# Mutating a minibinder against a rhodanese-like protein

The target was a rhodanese-like domain-containing protein from a Sphingobacteriaceae bacterium, possibly a single domain of it.

Target sequence: MKNRNGMLMLTVAFSLILLSNCQSQTNNKQEVEPQKNEIMKNKEIIVDVRSPEEWEFDGHADCSVNYPLDEIQDKVEDLKKYDHIVLVCRSGNRAGVAKRILEQAGLKNVENKGPWQNAVCPN

Starting 91-residue minibinder: ESREEELRRRAREVFEREVGRIDEEELRERARELGLPEEEAERAIERIRELRERAFERMVRWARYEPPGVMEDEYEFLRRRPEELLRRAAQ

Backbone model:
């Protein structure tokens, strides 16, 4: 009976240590990143999921970012900051797979626009 | 063989079948045919090697999902890069 109380105290201490580490990381964010991330709600991002080599050699929309398909799951947290995600690639096939991956990760408002030439950048 | 080693082996098999192998000595001979000085040829060959290594590592990462057809759009692009990079360097 007395052993259960001791284990409960150890478990609580572990949880508090993890929370402190998360708070320490938020304190460093101000030096690395400007506050403009909070303004990015209601914003669109155009993501080209072609390889970096295709993006460089075949050209790309100036306003696009290159998140290759094999890396797209690692970008889910970054992409959650946007209200509308437009995916482009060479033909639409990779963009279709990326759309499914992002929707399964809980992102909404993800659009497959097919070939990267369909991206429309503001002047 | 670990899961990661198996994924890399399968990715290597696909890469060699679809993109092909390169022989750097053949690339040096091609660079000479194009008139590249030796230093420019070696820089171009290094770019070709790096491009192919990055492409291979992308295939390894994608092998976790095992969707074999979706990367086919890139294979033809990759097959043409060695010649195109040598030609651009020669201009």
């Amino acid at each position: 009976m007395k052993n259960r109380n001791g284990m409960l105290m150890l478990t609580v201490a572990f949880s508090l240590i993890l929370l402190s580490n998360c708070q320490s990381q938020t304190n460093n964010k101000q030096e690395v990143e400007p506050q403009k991330n909070e303004i990015m709600k209601n914003k669109e991002i155009i993501v080209d999921v072609r390889s970096p080599e295709e993006w460089e050699f075949d050209g790309h929309a100036d306003c696009s970012v290159n998140y290759p398909l094999d890396e797209i799951q690692d970008k889910v947290e970054d992409l959650k900051k946007y209200d509308h995600i437009v995916l482009v690639c060479r033909s639409g096939n990779r963009a279709g797979v990326a759309k499914r991956i992002l929707e399964q990760a809980g992102l909404k408002n993800v659009e497959n626009k097919g070939p990267w030439q369909n991206a429309v950048c503001p002047n | 063989e670990s899961r990661e080693e198996e994924l890399r082996r399968r990715a290597r098999e696909v890469f060699e079948r679809e993109v092909g192998r390169i022989d750097e000595e053949e690339l040096r001979e091609r660079a000479r045919e194009l008139g590249l000085p030796e230093e420019e040829a070696e820089r171009a060959i290094e770019r070709i090697r790096e491009l192919r290594e990055r492409a291979f590592e992308r295939m390894v990462r994608w092998a976790r999902y095992e969707p074999p057809g979706v990367m086919e759009d890139e294979y033809e692009f990759l097959r043409r890069r060695p010649e195109e990079l040598l030609r651009r360097a020669a201009q």

Every structure and outcome here was computed, not measured in an experiment.

The binder sat on the target through helices 3 and 4 and the loop between them. On helix 3, R54 and R58 formed salt bridges with target E53, and R61 with target D70. Binder W62 and loop residue V70 lay against a hydrophobic patch around target L69 and V97. On helix 4, D73 and E74 hydrogen-bonded to target S91 and S51, respectively, while F77 rested on target E53, E54, F57 and D58. Binder L51, L85 and R88 also met target F57.

Each variant was made from, and compared with, the best design so far, called the template. Mutations always refer to binder residues.

1. L51→H left predicted binding essentially unchanged. Histidine lay against target E53 and F57 just as leucine had, suggesting that this helix 3 position did not need a purely hydrophobic side chain. The starting design remained the template.

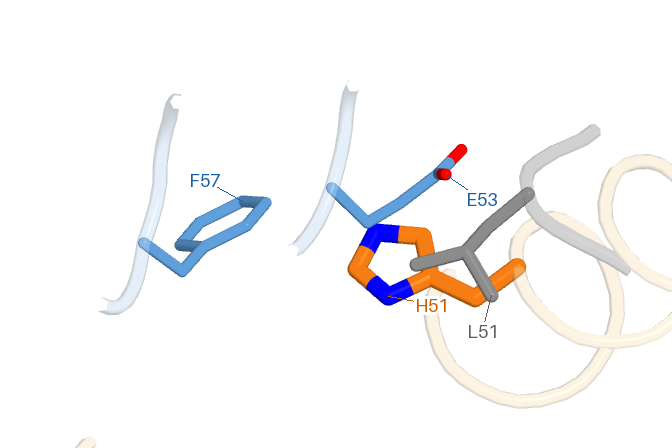
L51→H beside target E53 and F57, with the old side chain gray, the new one orange and target residues blue. Each close-up shows one of several predicted models, with close polar atoms joined by dashes; the discussion ignores those that don't recur across predictions.

2. E74→K caused a large predicted loss. The glutamate had hydrogen-bonded to target S51 while sitting near the acidic E53 and E54. A positive charge might seem to suit those neighbors, but the variant could not be placed reliably on the target. The glutamate's hydrogen bond may have mattered more than the repulsion.

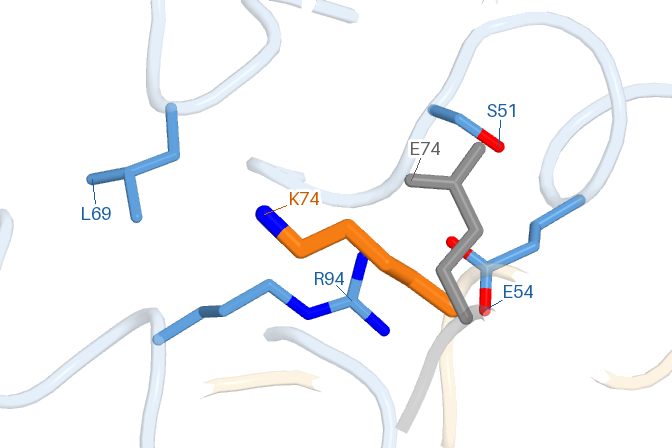
E74→K laid onto the earlier design's pose, near target S51, E54, L69 and R94.

3. L51→N made no appreciable difference to the prediction. The smaller asparagine kept target E53 but let go of F57, which binder R81 now touched. Position 51 again looked tolerant, and the template stayed as it was.

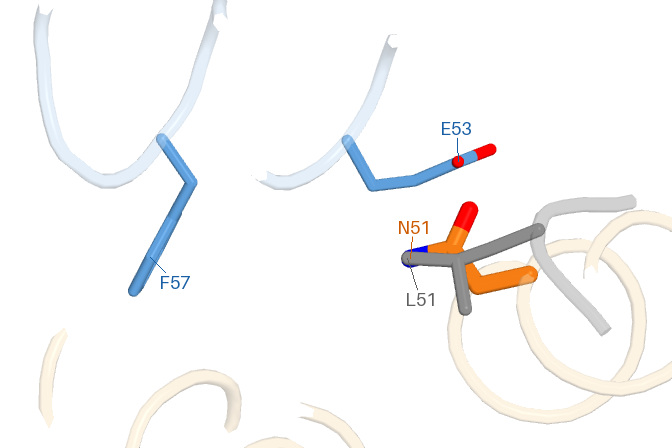
L51→N with target E53 and F57.

4. F77→L brought a large predicted loss. Of the four target residues under the ring, leucine reached only E54, and binder E74 lost its hydrogen bond to target S51. Hydrophobicity alone was apparently insufficient; the breadth of the flat ring probably helped seat helix 4.

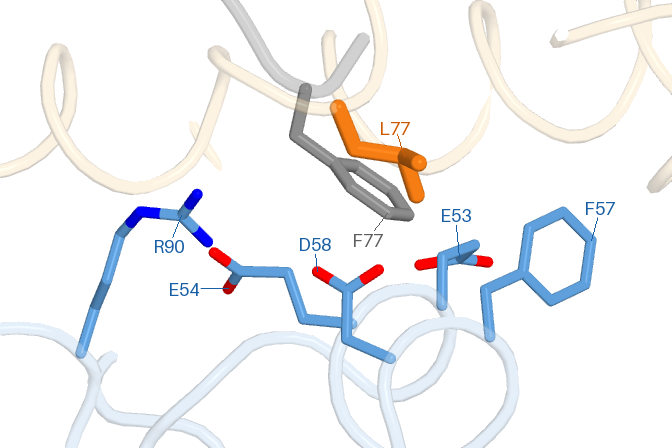
F77→L among target E53, E54, F57, D58 and R90.

5. R58→K produced a large predicted loss despite preserving the charge. Arginine had lain along target S51, P52 and D70 and formed a salt bridge with E53. With lysine, no dependable binding arrangement emerged, suggesting a need for arginine's longer reach and broad, hydrogen-bonding guanidinium group.

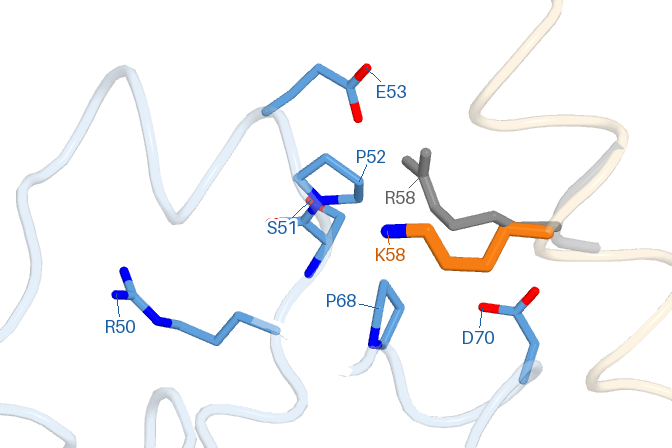
R58→K laid onto the earlier design's pose, near target S51, P52, E53 and D70.

6. F77→W + R81→S gave a large predicted loss, and the binder's placement became uncertain. Both positions were on helix 4, where R81 had only grazed target F57. Tryptophan may have been too bulky for the phenylalanine's site, though the two mutations could not be judged separately.

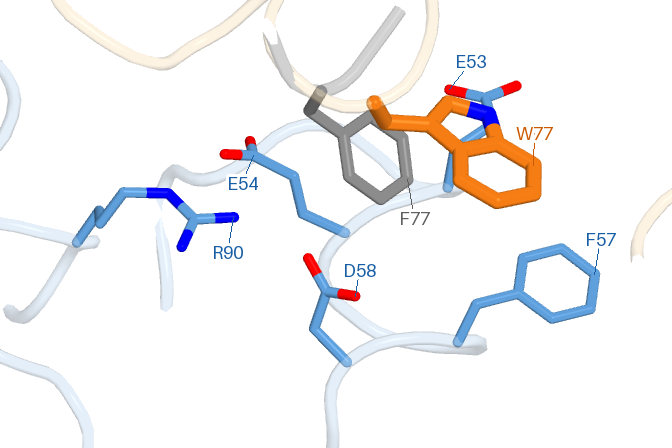
F77→W with target E53, E54, F57, D58 and R90.

7. M71→I + F77→H resulted in a predicted loss. Loop position 71 brushed target L69 before and after. Histidine kept target E54 and hydrogen-bonded to R90, but gave up E53, F57 and D58, while binder E74 lost its bond to target S51. The smaller, polar ring was the likelier cause, although it was not tested alone.

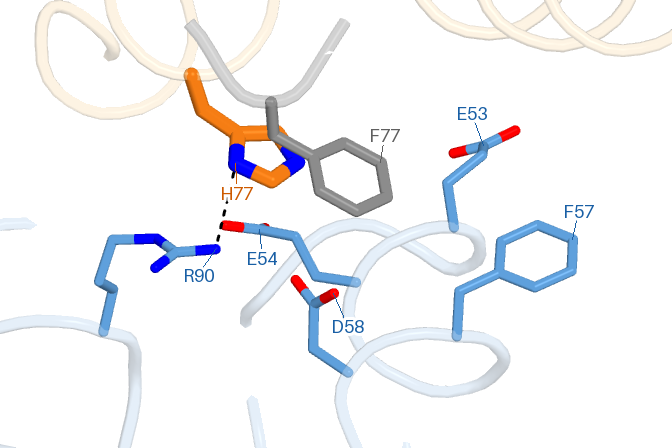
F77→H near target E53, E54, F57, D58 and R90.

8. R61→N was neutral for predicted binding and was not kept. Asparagine gave up the salt bridge to target D70 and scarcely reached that residue. New salt bridges, from binder D73 and E74 to target R94 and from binder R81 to target D58, may have compensated.

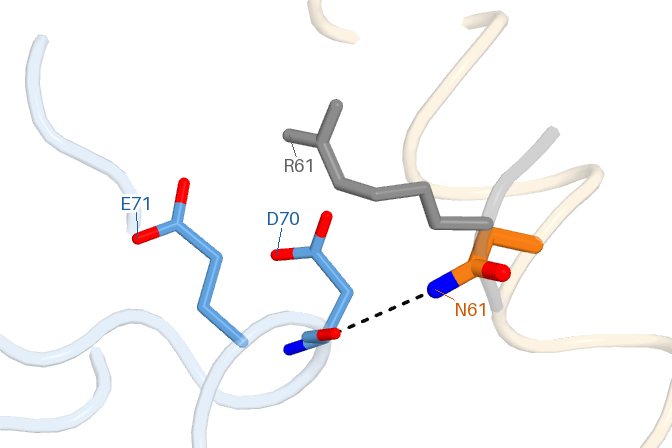
R61→N beside target D70 and E71.

9. L85→F led to a predicted loss. Both side chains rested on target F57 from helix 4, so the larger ring found no additional partner. The contacts did not explain the decline.

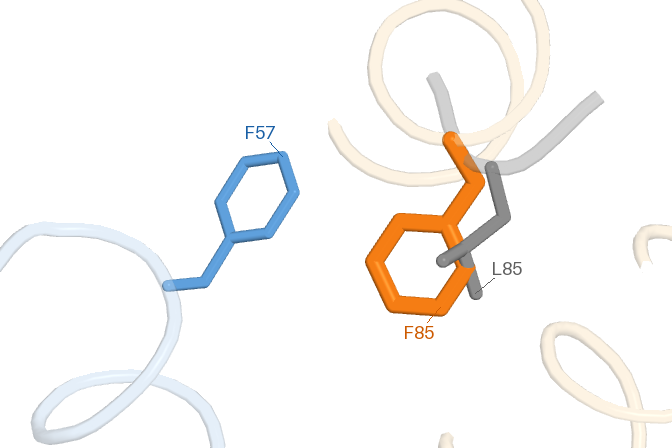
L85→F next to target F57.

10. W62→Y delivered a predicted gain and became the template. Tyrosine retained target L69 and D70 but no longer reached V97 or I101. Elsewhere, binder R47 gained a salt bridge to target E56 and contact with F57, and binder D73 paired with target R94. The smaller ring may have let the binder settle more favorably, even while touching fewer residues itself.

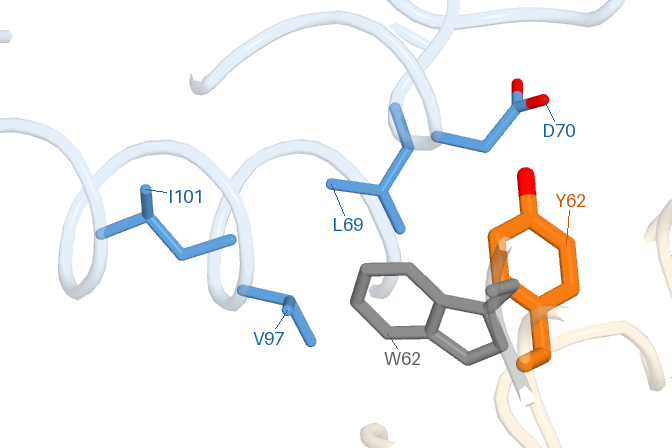
W62→Y with target L69, D70, V97 and I101.

11. F77→E incurred a large predicted loss against the new template. Glutamate brought negative charge close to target E54 and D58 and packed only against E54. Binder E74 again lost its bond to target S51. Repulsion probably compounded the removal of the ring.

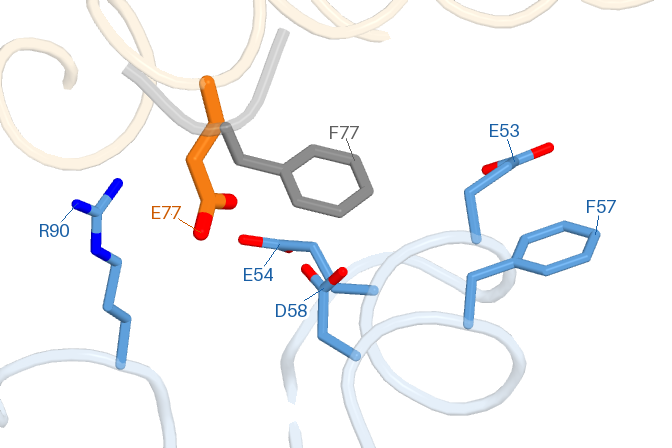
F77→E among target E53, E54, F57, D58 and R90.

12. D73→E came out as a predicted loss. Both acids hydrogen-bonded to target S91 and paired with R94, but the longer glutamate traded packing and a backbone hydrogen bond with target R90 for contacts with N93. The shorter aspartate seemed to fit this target loop better.

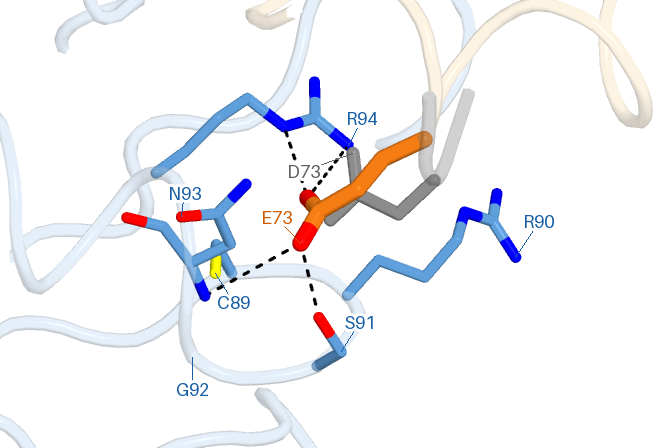
D73→E beside target R90, S91, N93 and R94.

13. E66→L + M71→G earned a predicted gain, and both loop mutations joined Y62 in the template. Glutamate had only skimmed target V97 and I101, whereas leucine packed against L69 and V97, a natural match for that hydrophobic patch. Methionine had made no lasting target contact, and glycine just brushed target R94. Better packing or a more flexible loop could have helped; neither mutation was tested alone.

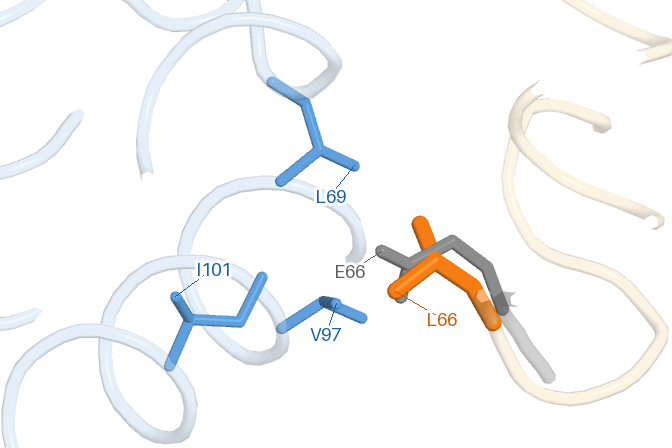
E66→L with target L69, V97 and I101.

14. With F77→K + R88→M, the predicted loss was large. Both original residues had contacted target F57, and the variant had no trustworthy position on the target. Lysine's charge might have suited the nearby acids but probably could not replace the ring. The share due to M88 was unknown.

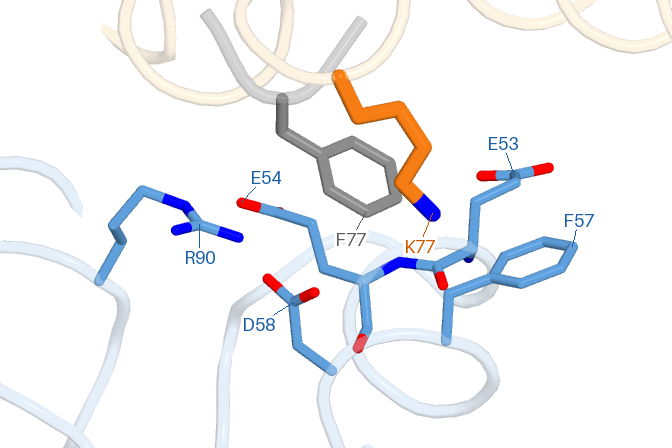
F77→K laid onto the earlier design's pose, near target E53, E54, F57 and D58.

15. E74→R + R88→K also gave a large predicted loss. Arginine surrendered the glutamate's hydrogen bond to target S51 and its salt bridge to R94, hardly touching the target. K88 kept target F57 and added D58, while binder Y62 and L66 each lost a hydrophobic contact. Given variant 2, the charge reversal was the stronger suspect.

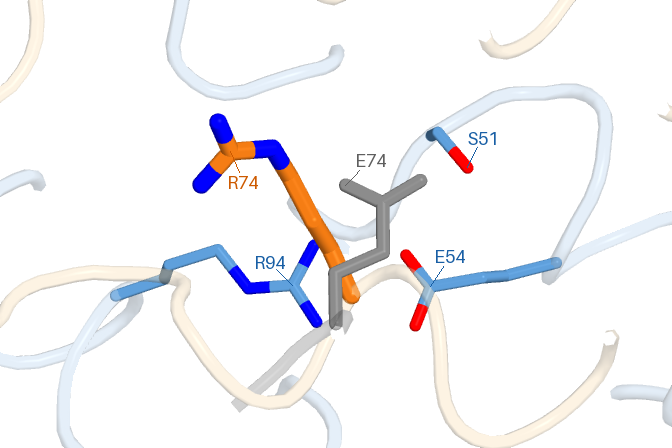
E74→R near target S51, E54 and R94.

16. Y62→R + F77→R ended in a large predicted loss, with no reliable model of the complex. The variant removed both the ring on target L69 and D70 and the ring beside target F57. Flexible, charged side chains presumably replaced that packing poorly, though their separate effects were unresolved.

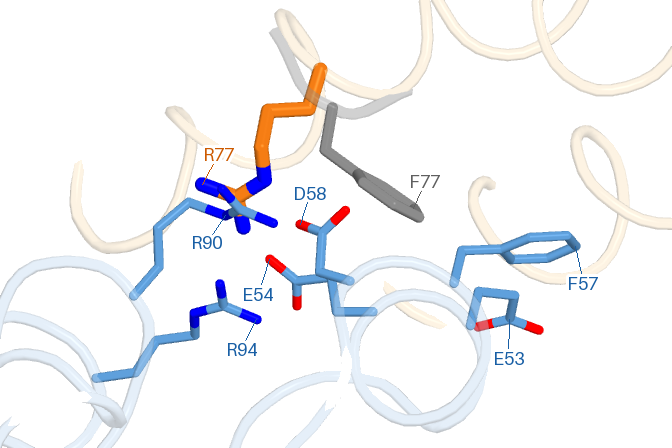
F77→R laid onto the earlier design's pose, near target E53, E54, F57 and D58.

17. For R58→K + R61→K, the result was a large predicted loss. K58 kept target D70, lost S51 and the E53 salt bridge, and approached the like-charged target R94. K61 exchanged its salt bridge to target D70 for a hydrogen bond to that residue's backbone. Variants 5 and 8 pointed to position 58 as the likelier cause.

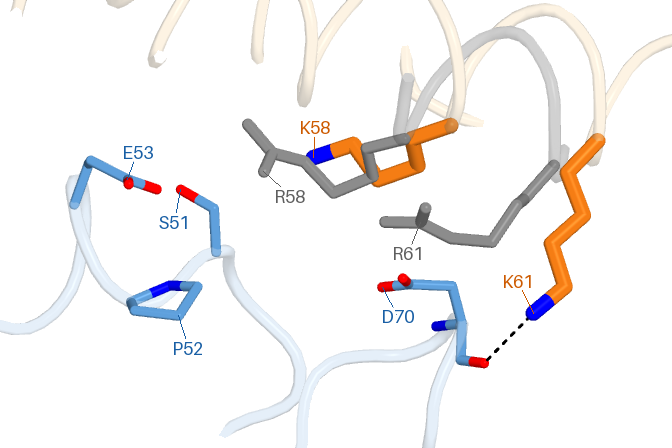
R58→K + R61→K with target S51, P52, E53 and D70.

The best design was variant 13, carrying W62→Y + E66→L + M71→G. It showed a large predicted gain over the start, and its interface was modelled with confidence.

Final sequence: ESREEELRRRAREVFEREVGRIDEEELRERARELGLPEEEAERAIERIRELRERAFERMVRYARYLPPGVGEDEYEFLRRRPEELLRRAAQ

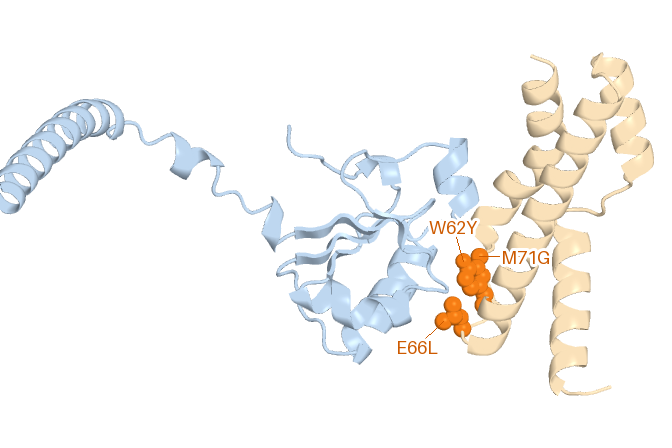
The whole final complex, with the target pale blue, the binder pale orange and side chains that differ from the start as orange spheres.

For this target, the predictions favored three binder residues in particular: phenylalanine at 77, spread across target E53, E54, F57 and D58; arginine at 58, spanning target S51, E53 and D70; and glutamate at 74, engaging target S51 and R94. They also preferred the short aspartate at 73 against the target's R90–S91 loop, and leucine over phenylalanine at 85. Around target L69 and V97, they favored tyrosine over tryptophan at binder position 62, and leucine at 66 together with glycine at 71. Binder position 51 tolerated histidine or asparagine, and 61 tolerated asparagine.

The predictions argued against lysine at 58, a positive charge at 74 and every tested replacement of F77, though several of those came with a second mutation. Although the target's face was rich in acids, side-chain shape and hydrogen bonding appeared to count for more than simply offering the opposite charge.